Engineer: This site on a bacterial peroxidase mixes greasy helical surface with charged side chains, so a binder has to cover one while accommodating the other.

The target sequence is: MERDWRSAPLSGKRKAMLEYVTKLTLVPSRVTSHDVDELRGAGFSDRDVLDIAEVTAYYAYANRIADGLGVPVETWVEN

The starting 78-residue minibinder is: MMMKVFRKLKKYVPNLSDIEILVILNYFLLRFRALKENPEEAREYAENAAEMLKGGGLSDEEVDEAFKEVTEIIKKYQ

Analyst: Every complex here is a model, and every binding outcome is a prediction drawn from it, not a measurement.

Engineer: Binder Arg33 salt-bridges to target Asp51 and lies against the like-charged Arg47. Would Arg33→Leu hurt binding?

Analyst: Yes, it's predicted to hurt badly. Leucine only grazes target Asp51, and a greasy group probably suits these charged surroundings poorly.

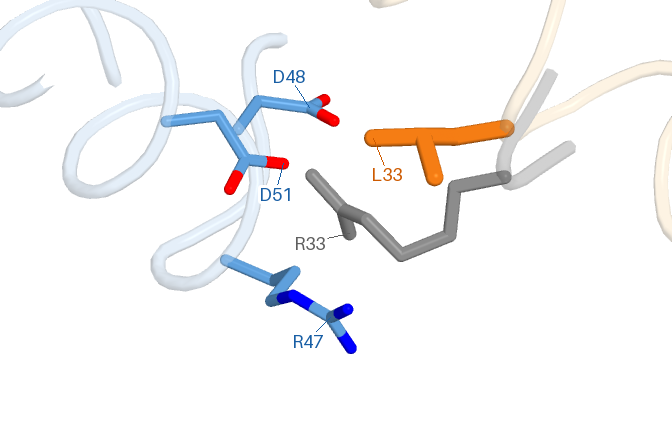
Arg33→Leu near target Arg47, Asp48 and Asp51, with the old side chain gray, the new one orange and target residues blue. Throughout, dashed lines are the polar contacts of just the one model drawn; the text counts only contacts that most of the models share.

Engineer: Binder Leu22 touches target Val21 and Tyr59, and binder Glu51 pairs with target Arg14. Does Leu22→Ile + Glu51→Gln tighten or loosen the complex?

Analyst: Neither; the modelled complex holds about as well. Isoleucine keeps both partners, while glutamine hydrogen-bonds to target Arg14 and touches Trp5, perhaps offsetting the lost salt bridge.

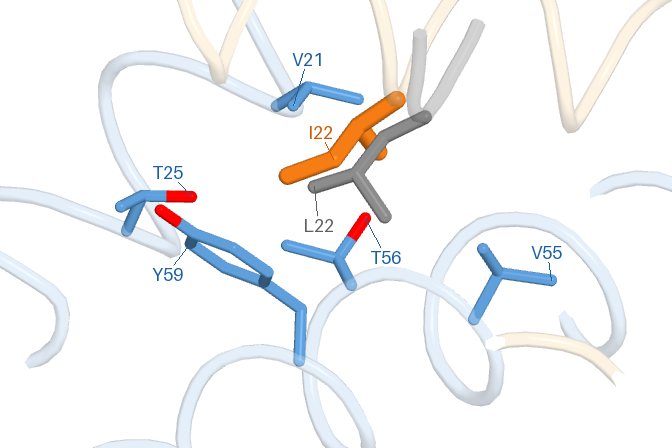
Leu22→Ile beside target Val21, Val55 and Tyr59.

Engineer: Is Arg33→Phe, again replacing the partner of target Asp51, stronger or weaker than the parent sequence?

Analyst: Weaker, by prediction. The ring rests on target Asp51 but offers its charge no polar partner, a likely mismatch.

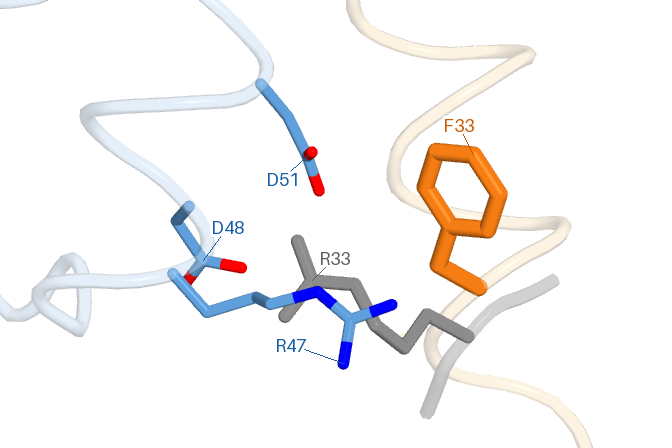
Arg33→Phe near target Arg47, Asp48 and Asp51.

Engineer: Binder Tyr27 touches target Met17 and Arg14, hydrogen-bonding to the latter's backbone. Would Tyr27→Arg + Arg33→Ser + Glu51→Met, which also replaces the partners of target Asp51 and Arg14, hurt?

Analyst: Yes, severely in the prediction, and no reliable binding arrangement emerges. Added positive charge near target Arg14 may contribute, but the three mutations can't be separated.

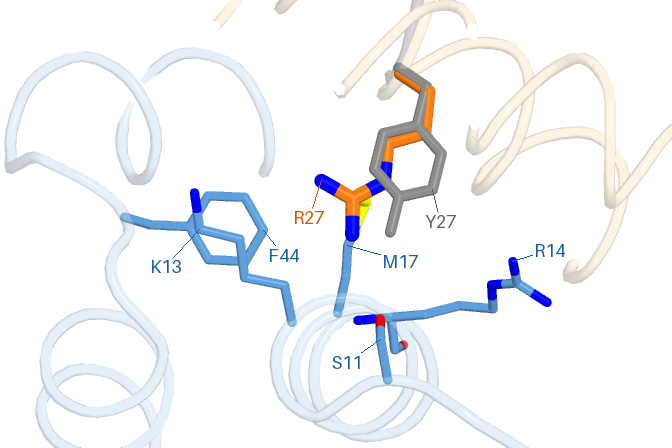
Tyr27→Arg, laid onto the parent's pose, near target Lys13, Arg14 and Met17.

Engineer: Binder Asn26, on the second helix, meets target Met17, Ile52 and Val55. What does Asn26→Trp + Tyr27→Phe do to the complex?

Analyst: It loosens the modelled complex. Tryptophan reaches target Tyr20, Val21 and Leu39 but leaves Val55, and phenylalanine loses the backbone hydrogen bond. Crowding or that lost bond could be responsible.

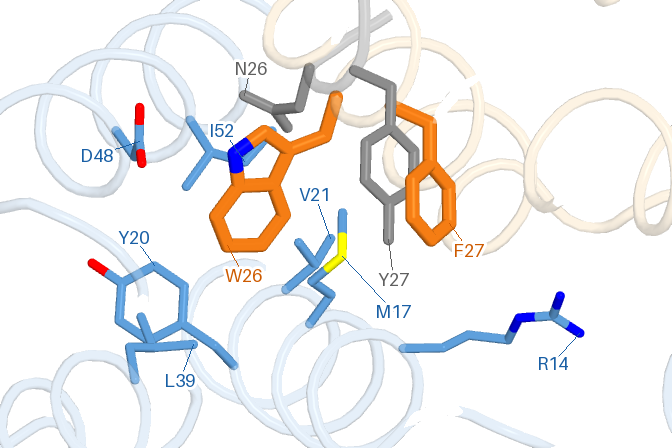
Asn26→Trp + Tyr27→Phe among target Arg14, Met17, Tyr20, Val21 and Ile52.

Engineer: Binder Met2, on the first helix, touches target Val55 and Tyr58. Is Met2→Thr + Tyr27→Leu stronger or weaker?

Analyst: Stronger, the model says, so it becomes the parent sequence. Threonine keeps target Tyr58 and leucine keeps Met17. Binder Tyr45 gains a hydrogen bond to target Lys13, and binder Asn48 settles against Arg14. Smaller side chains may let the third helix seat better, though neither mutation is tested alone.

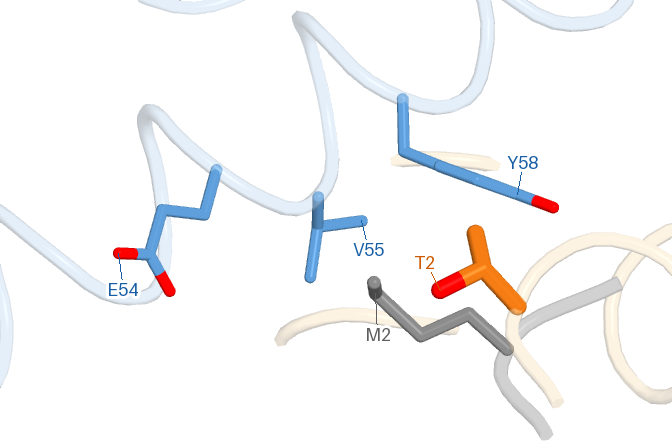
Met2→Thr near target Glu54, Val55 and Tyr58.

Engineer: Binder Glu61, on the fourth helix, has no lasting target contact. Would Glu61→Lys hurt?

Analyst: No, likely no real effect. Lysine also stays clear of the target, so the charge reversal is probably too remote to matter. The parent stays.

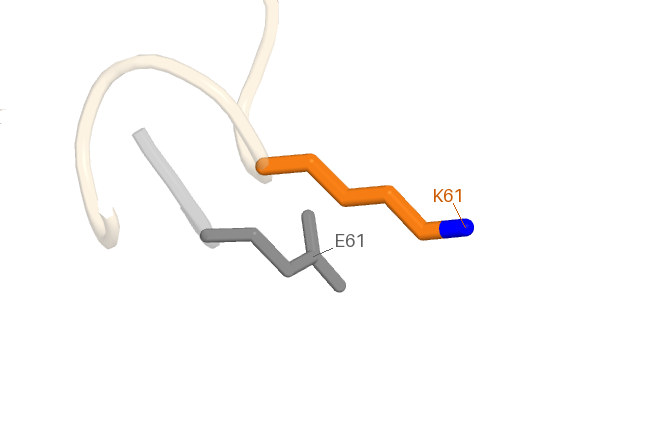
Glu61→Lys, with no target residue close enough to draw.

Engineer: In this parent, binder Arg33 pairs with target Asp48 and Asp51, and binder Glu51 with Arg14. Does Arg33→Gln + Glu51→Arg tighten or loosen things?

Analyst: It loosens the modelled complex greatly, leaving no dependable pose. Those charge pairs go, and the new arginine might repel target Arg14.

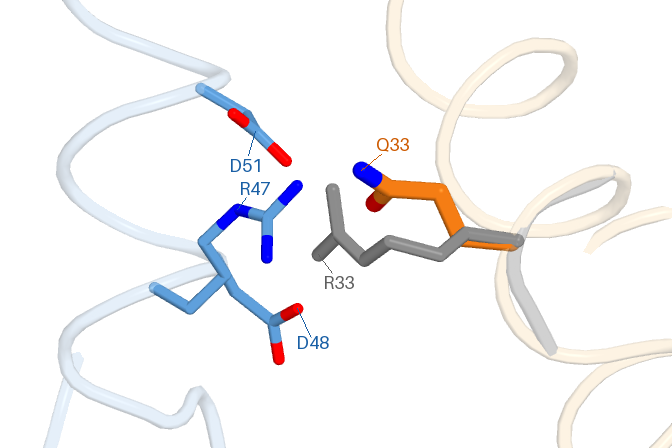
Arg33→Gln, laid onto the parent's pose, near target Arg47, Asp48 and Asp51.

Engineer: Binder Met52 lies against target Arg14, and binder Asn26 against Met17, Ile52 and Val55. Is Asn26→Tyr + Met52→Trp stronger or weaker?

Analyst: Much weaker, as predicted. Tryptophan keeps target Arg14, and tyrosine adds hydrogen bonds to target Thr56 and the Ile52 backbone. However, binder Leu25 leaves target Val55, and binder Glu51 loses its salt bridge. The extra bulk may wedge the helices apart.

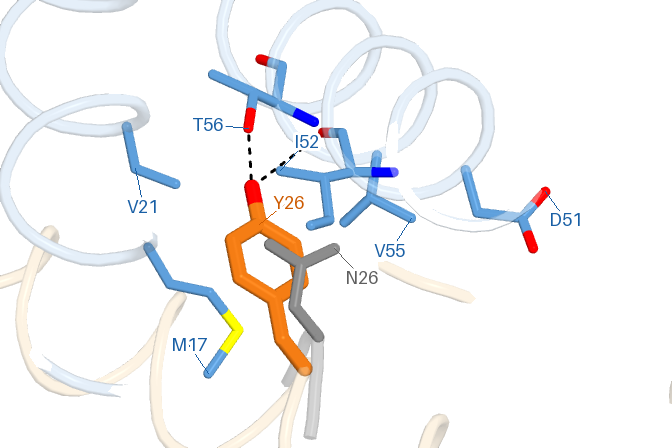
Asn26→Tyr among target Met17, Val21, Ile52, Val55 and Thr56.

Engineer: Would Asn26→Phe + Arg33→Tyr + Glu51→Asp hurt? These binder positions face the target's Ile52 patch, aspartates and Arg14, respectively.

Analyst: Yes, a large loss is predicted. The binder sits differently, and none of the new residues holds a steady contact. That fits the other aromatic candidates at 26 and 33 without isolating a cause.

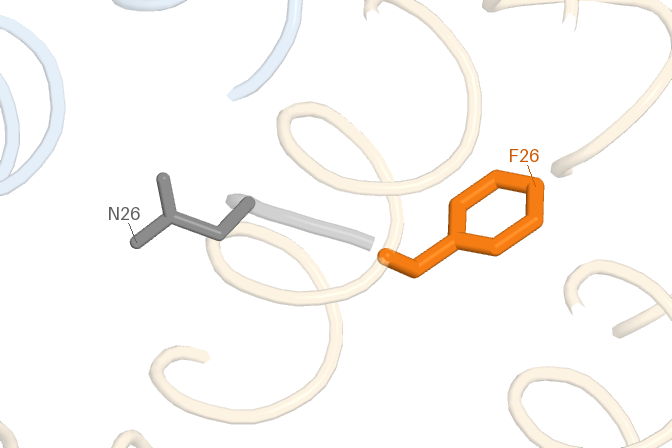
Asn26→Phe with the two binders superimposed and no target residue close enough to draw.

Engineer: Binder Leu30 touches target Phe44, Asp48 and Ile52, a turn from binder Arg33. Does Leu30→Ala + Arg33→Gln tighten or loosen the complex?

Analyst: It loosens it sharply in the model, with no trustworthy pose. Alanine probably leaves hydrophobic surface uncovered, but glutamine at 33 could also be responsible.

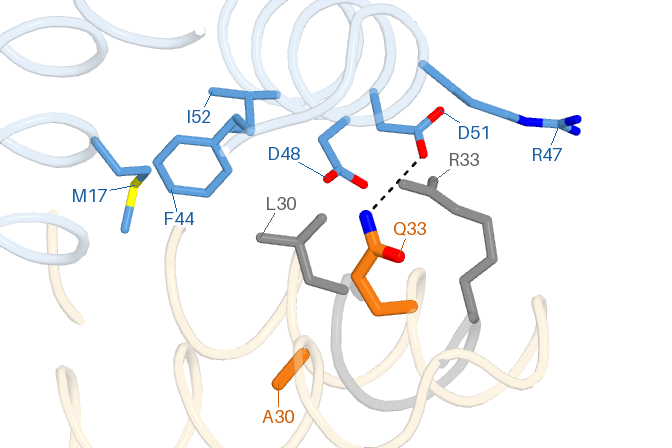
Leu30→Ala + Arg33→Gln near target Phe44, Arg47, Asp48, Asp51 and Ile52.

Engineer: Is Leu22→Ile + Asn26→Leu, changing the binder residues over target Val21 and Ile52, stronger or weaker?

Analyst: Neither, it's predicted about on par with the parent. Leucine keeps asparagine's partners, and isoleucine adds target Val55. Similarly sized aliphatic replacements appear to fit.

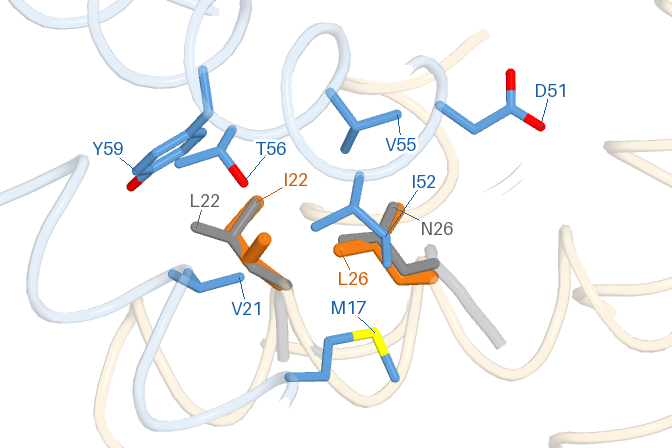
Leu22→Ile + Asn26→Leu near target Met17, Val21, Ile52, Val55 and Tyr59.

Engineer: Binder Asn38 is in a loop without steady target contact. Binder Tyr45 touches target Phe44 and hydrogen-bonds to Lys13, while binder Asn48 hydrogen-bonds to Arg14. Would Asn38→Asp + Tyr45→Leu + Asn48→Leu hurt?

Analyst: No, it should help, actually, and all three carry forward. Binder Asp38 stays clear and Leu45 only brushes target Phe44, but binder Leu48 nestles against target Leu10, Lys13 and Arg14. Lysine and arginine have long hydrocarbon stems, and covering them may outweigh the lost hydrogen bonds and binder Glu51's lost salt bridge. Credit belongs to the set.

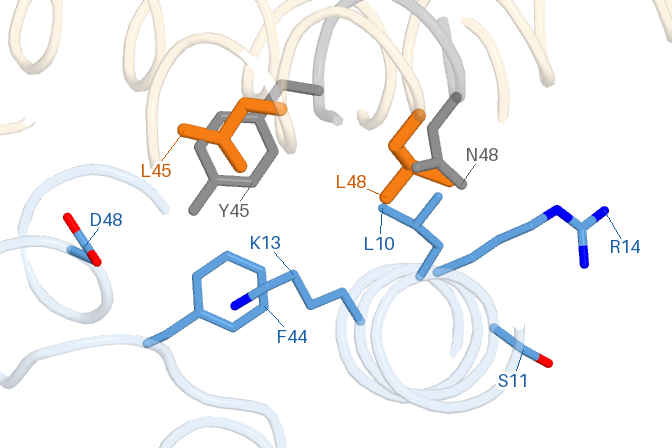
Tyr45→Leu + Asn48→Leu near target Leu10, Lys13, Arg14 and Phe44.

Engineer: Binder Phe6 touches target Tyr59, binder Ile19 touches Val21, Thr22 and Thr25, and binder Leu29 touches Val55. What does Phe6→Tyr + Ile19→Thr + Leu29→Glu do to the complex?

Analyst: It loosens the modelled complex considerably. Tyrosine keeps its contact, but threonine loses target Thr25 and glutamate scarcely reaches Val55. Polar groups probably suit this largely nonpolar stretch poorly.

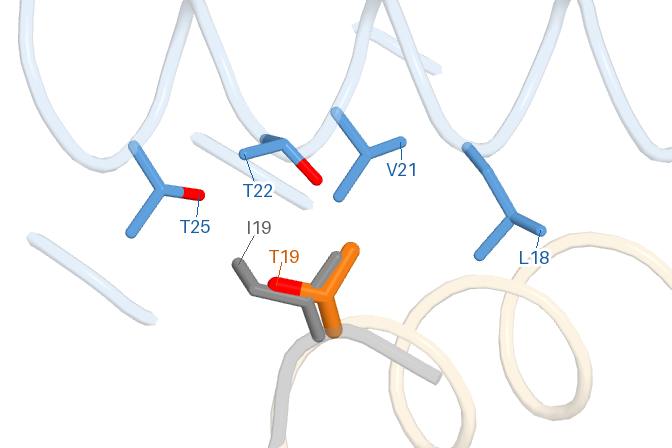
Ile19→Thr near target Leu18, Val21, Thr22 and Thr25.

Engineer: Binder Arg33 still pairs with both target aspartates. Is Arg33→Ser alone stronger or weaker?

Analyst: Neither, about on par in the prediction, so arginine stays. Serine hardly touches target Asp51, so the salt bridges look dispensable in this parent. A small polar group may be tolerated where greasy ones weren't, although those were tried in other backgrounds.

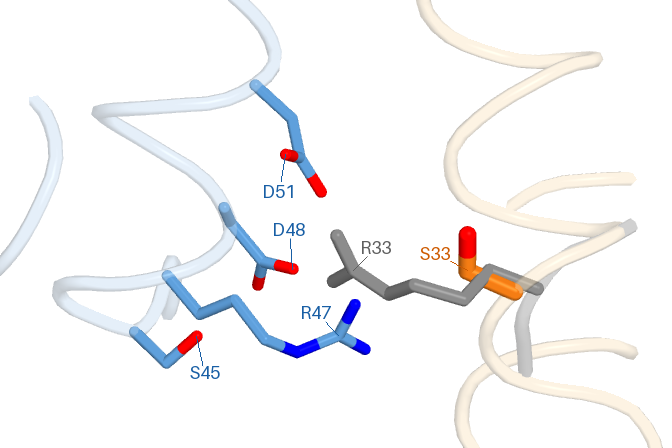
Arg33→Ser near target Arg47, Asp48 and Asp51.

Engineer: Binder Met1 just skims target Glu78, and binder Ile19 reaches Val21, Thr22 and Thr25. Would Met1→Ile + Ile19→Val hurt?

Analyst: Yes, it's predicted to hurt a lot. Position 1 has no steady contact, and valine loses target Thr25, as threonine did. That suggests isoleucine's reach matters, though neither candidate changes it alone.

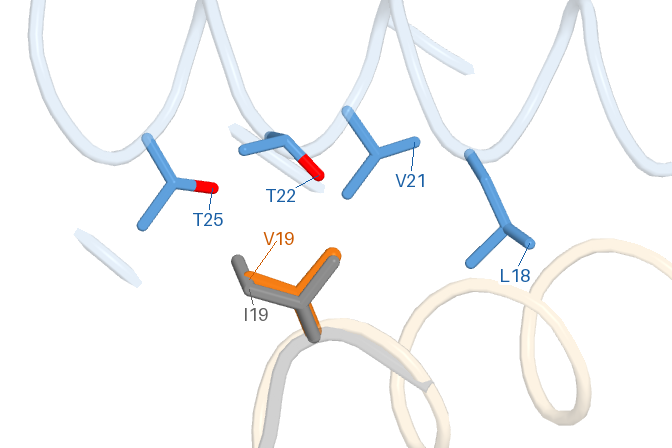
Ile19→Val near target Leu18, Val21, Thr22 and Thr25.

Engineer: Binder Leu27 rests on target Met17. Does Leu27→Met tighten or loosen the complex?

Analyst: Neither; the modelled strength is essentially unchanged. Methionine adds target Arg14 while binder Leu48 loses it, possibly an even trade. Leucine stays.

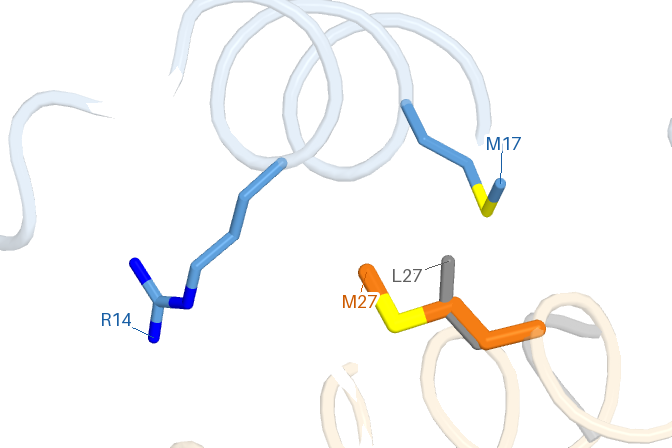
Leu27→Met beside target Arg14 and Met17.

Engineer: Binder Asn26 still meets target Met17, Ile52 and Val55. Is Asn26→Ala stronger or weaker?

Analyst: Stronger, by prediction, and it is kept. Alanine touches only target Ile52, but binder Leu25 regains target Val55 and binder Asp18 regains packing against Tyr59. A small, helix-favoring residue may let its neighbors settle without burying a polar amide.

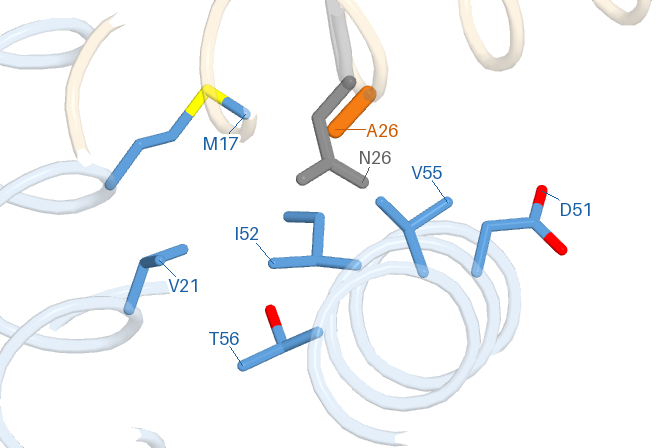
Asn26→Ala near target Met17, Ile52 and Val55.

Engineer: Which design comes out best overall?

Analyst: That one, carrying Met2→Thr + Asn26→Ala + Tyr27→Leu + Asn38→Asp + Tyr45→Leu + Asn48→Leu. It is predicted to bind far better than the start, with a confidently modelled interface.

Its sequence is: MTMKVFRKLKKYVPNLSDIEILVILALFLLRFRALKEDPEEARELAELAAEMLKGGGLSDEEVDEAFKEVTEIIKKYQ

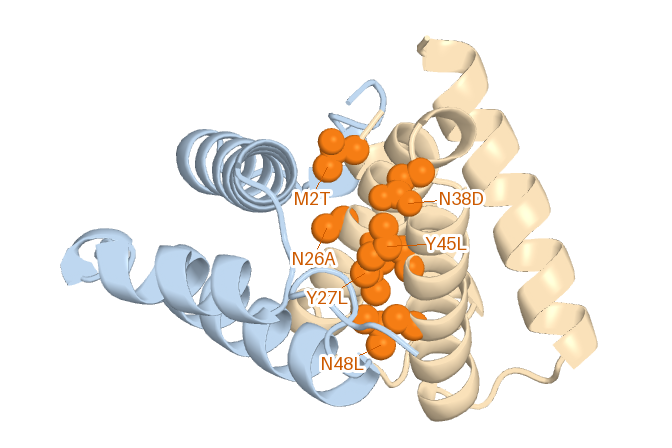
The final complex, with the target pale blue, the binder pale orange and side chains that differ from the start as orange spheres.

Engineer: So what does this target want from a binder?

Analyst: The predictions favor a mostly aliphatic second helix. Binder Ile19, Leu22, Val23, Leu25, Leu27 and Leu30 cover the surface around target Met17, Val21, Ile52 and Val55, with alanine preferred at 26. On one flank, binder Thr2, Met3 and Phe6 meet target Tyr58 and Tyr59, and binder Asp18 hydrogen-bonds to Tyr59. On the other, binder Leu48 and Met52 cover target Arg14, and binder Glu41 pairs with Lys13. Binder position 33 takes arginine or, in the later background, serine.

They disfavor greasy residues at binder position 33. With less certainty, since these mutations came in combinations, they also disfavor aromatics at 26, shorter side chains at 19 and 30, charge at 29, and arginine facing target Arg14.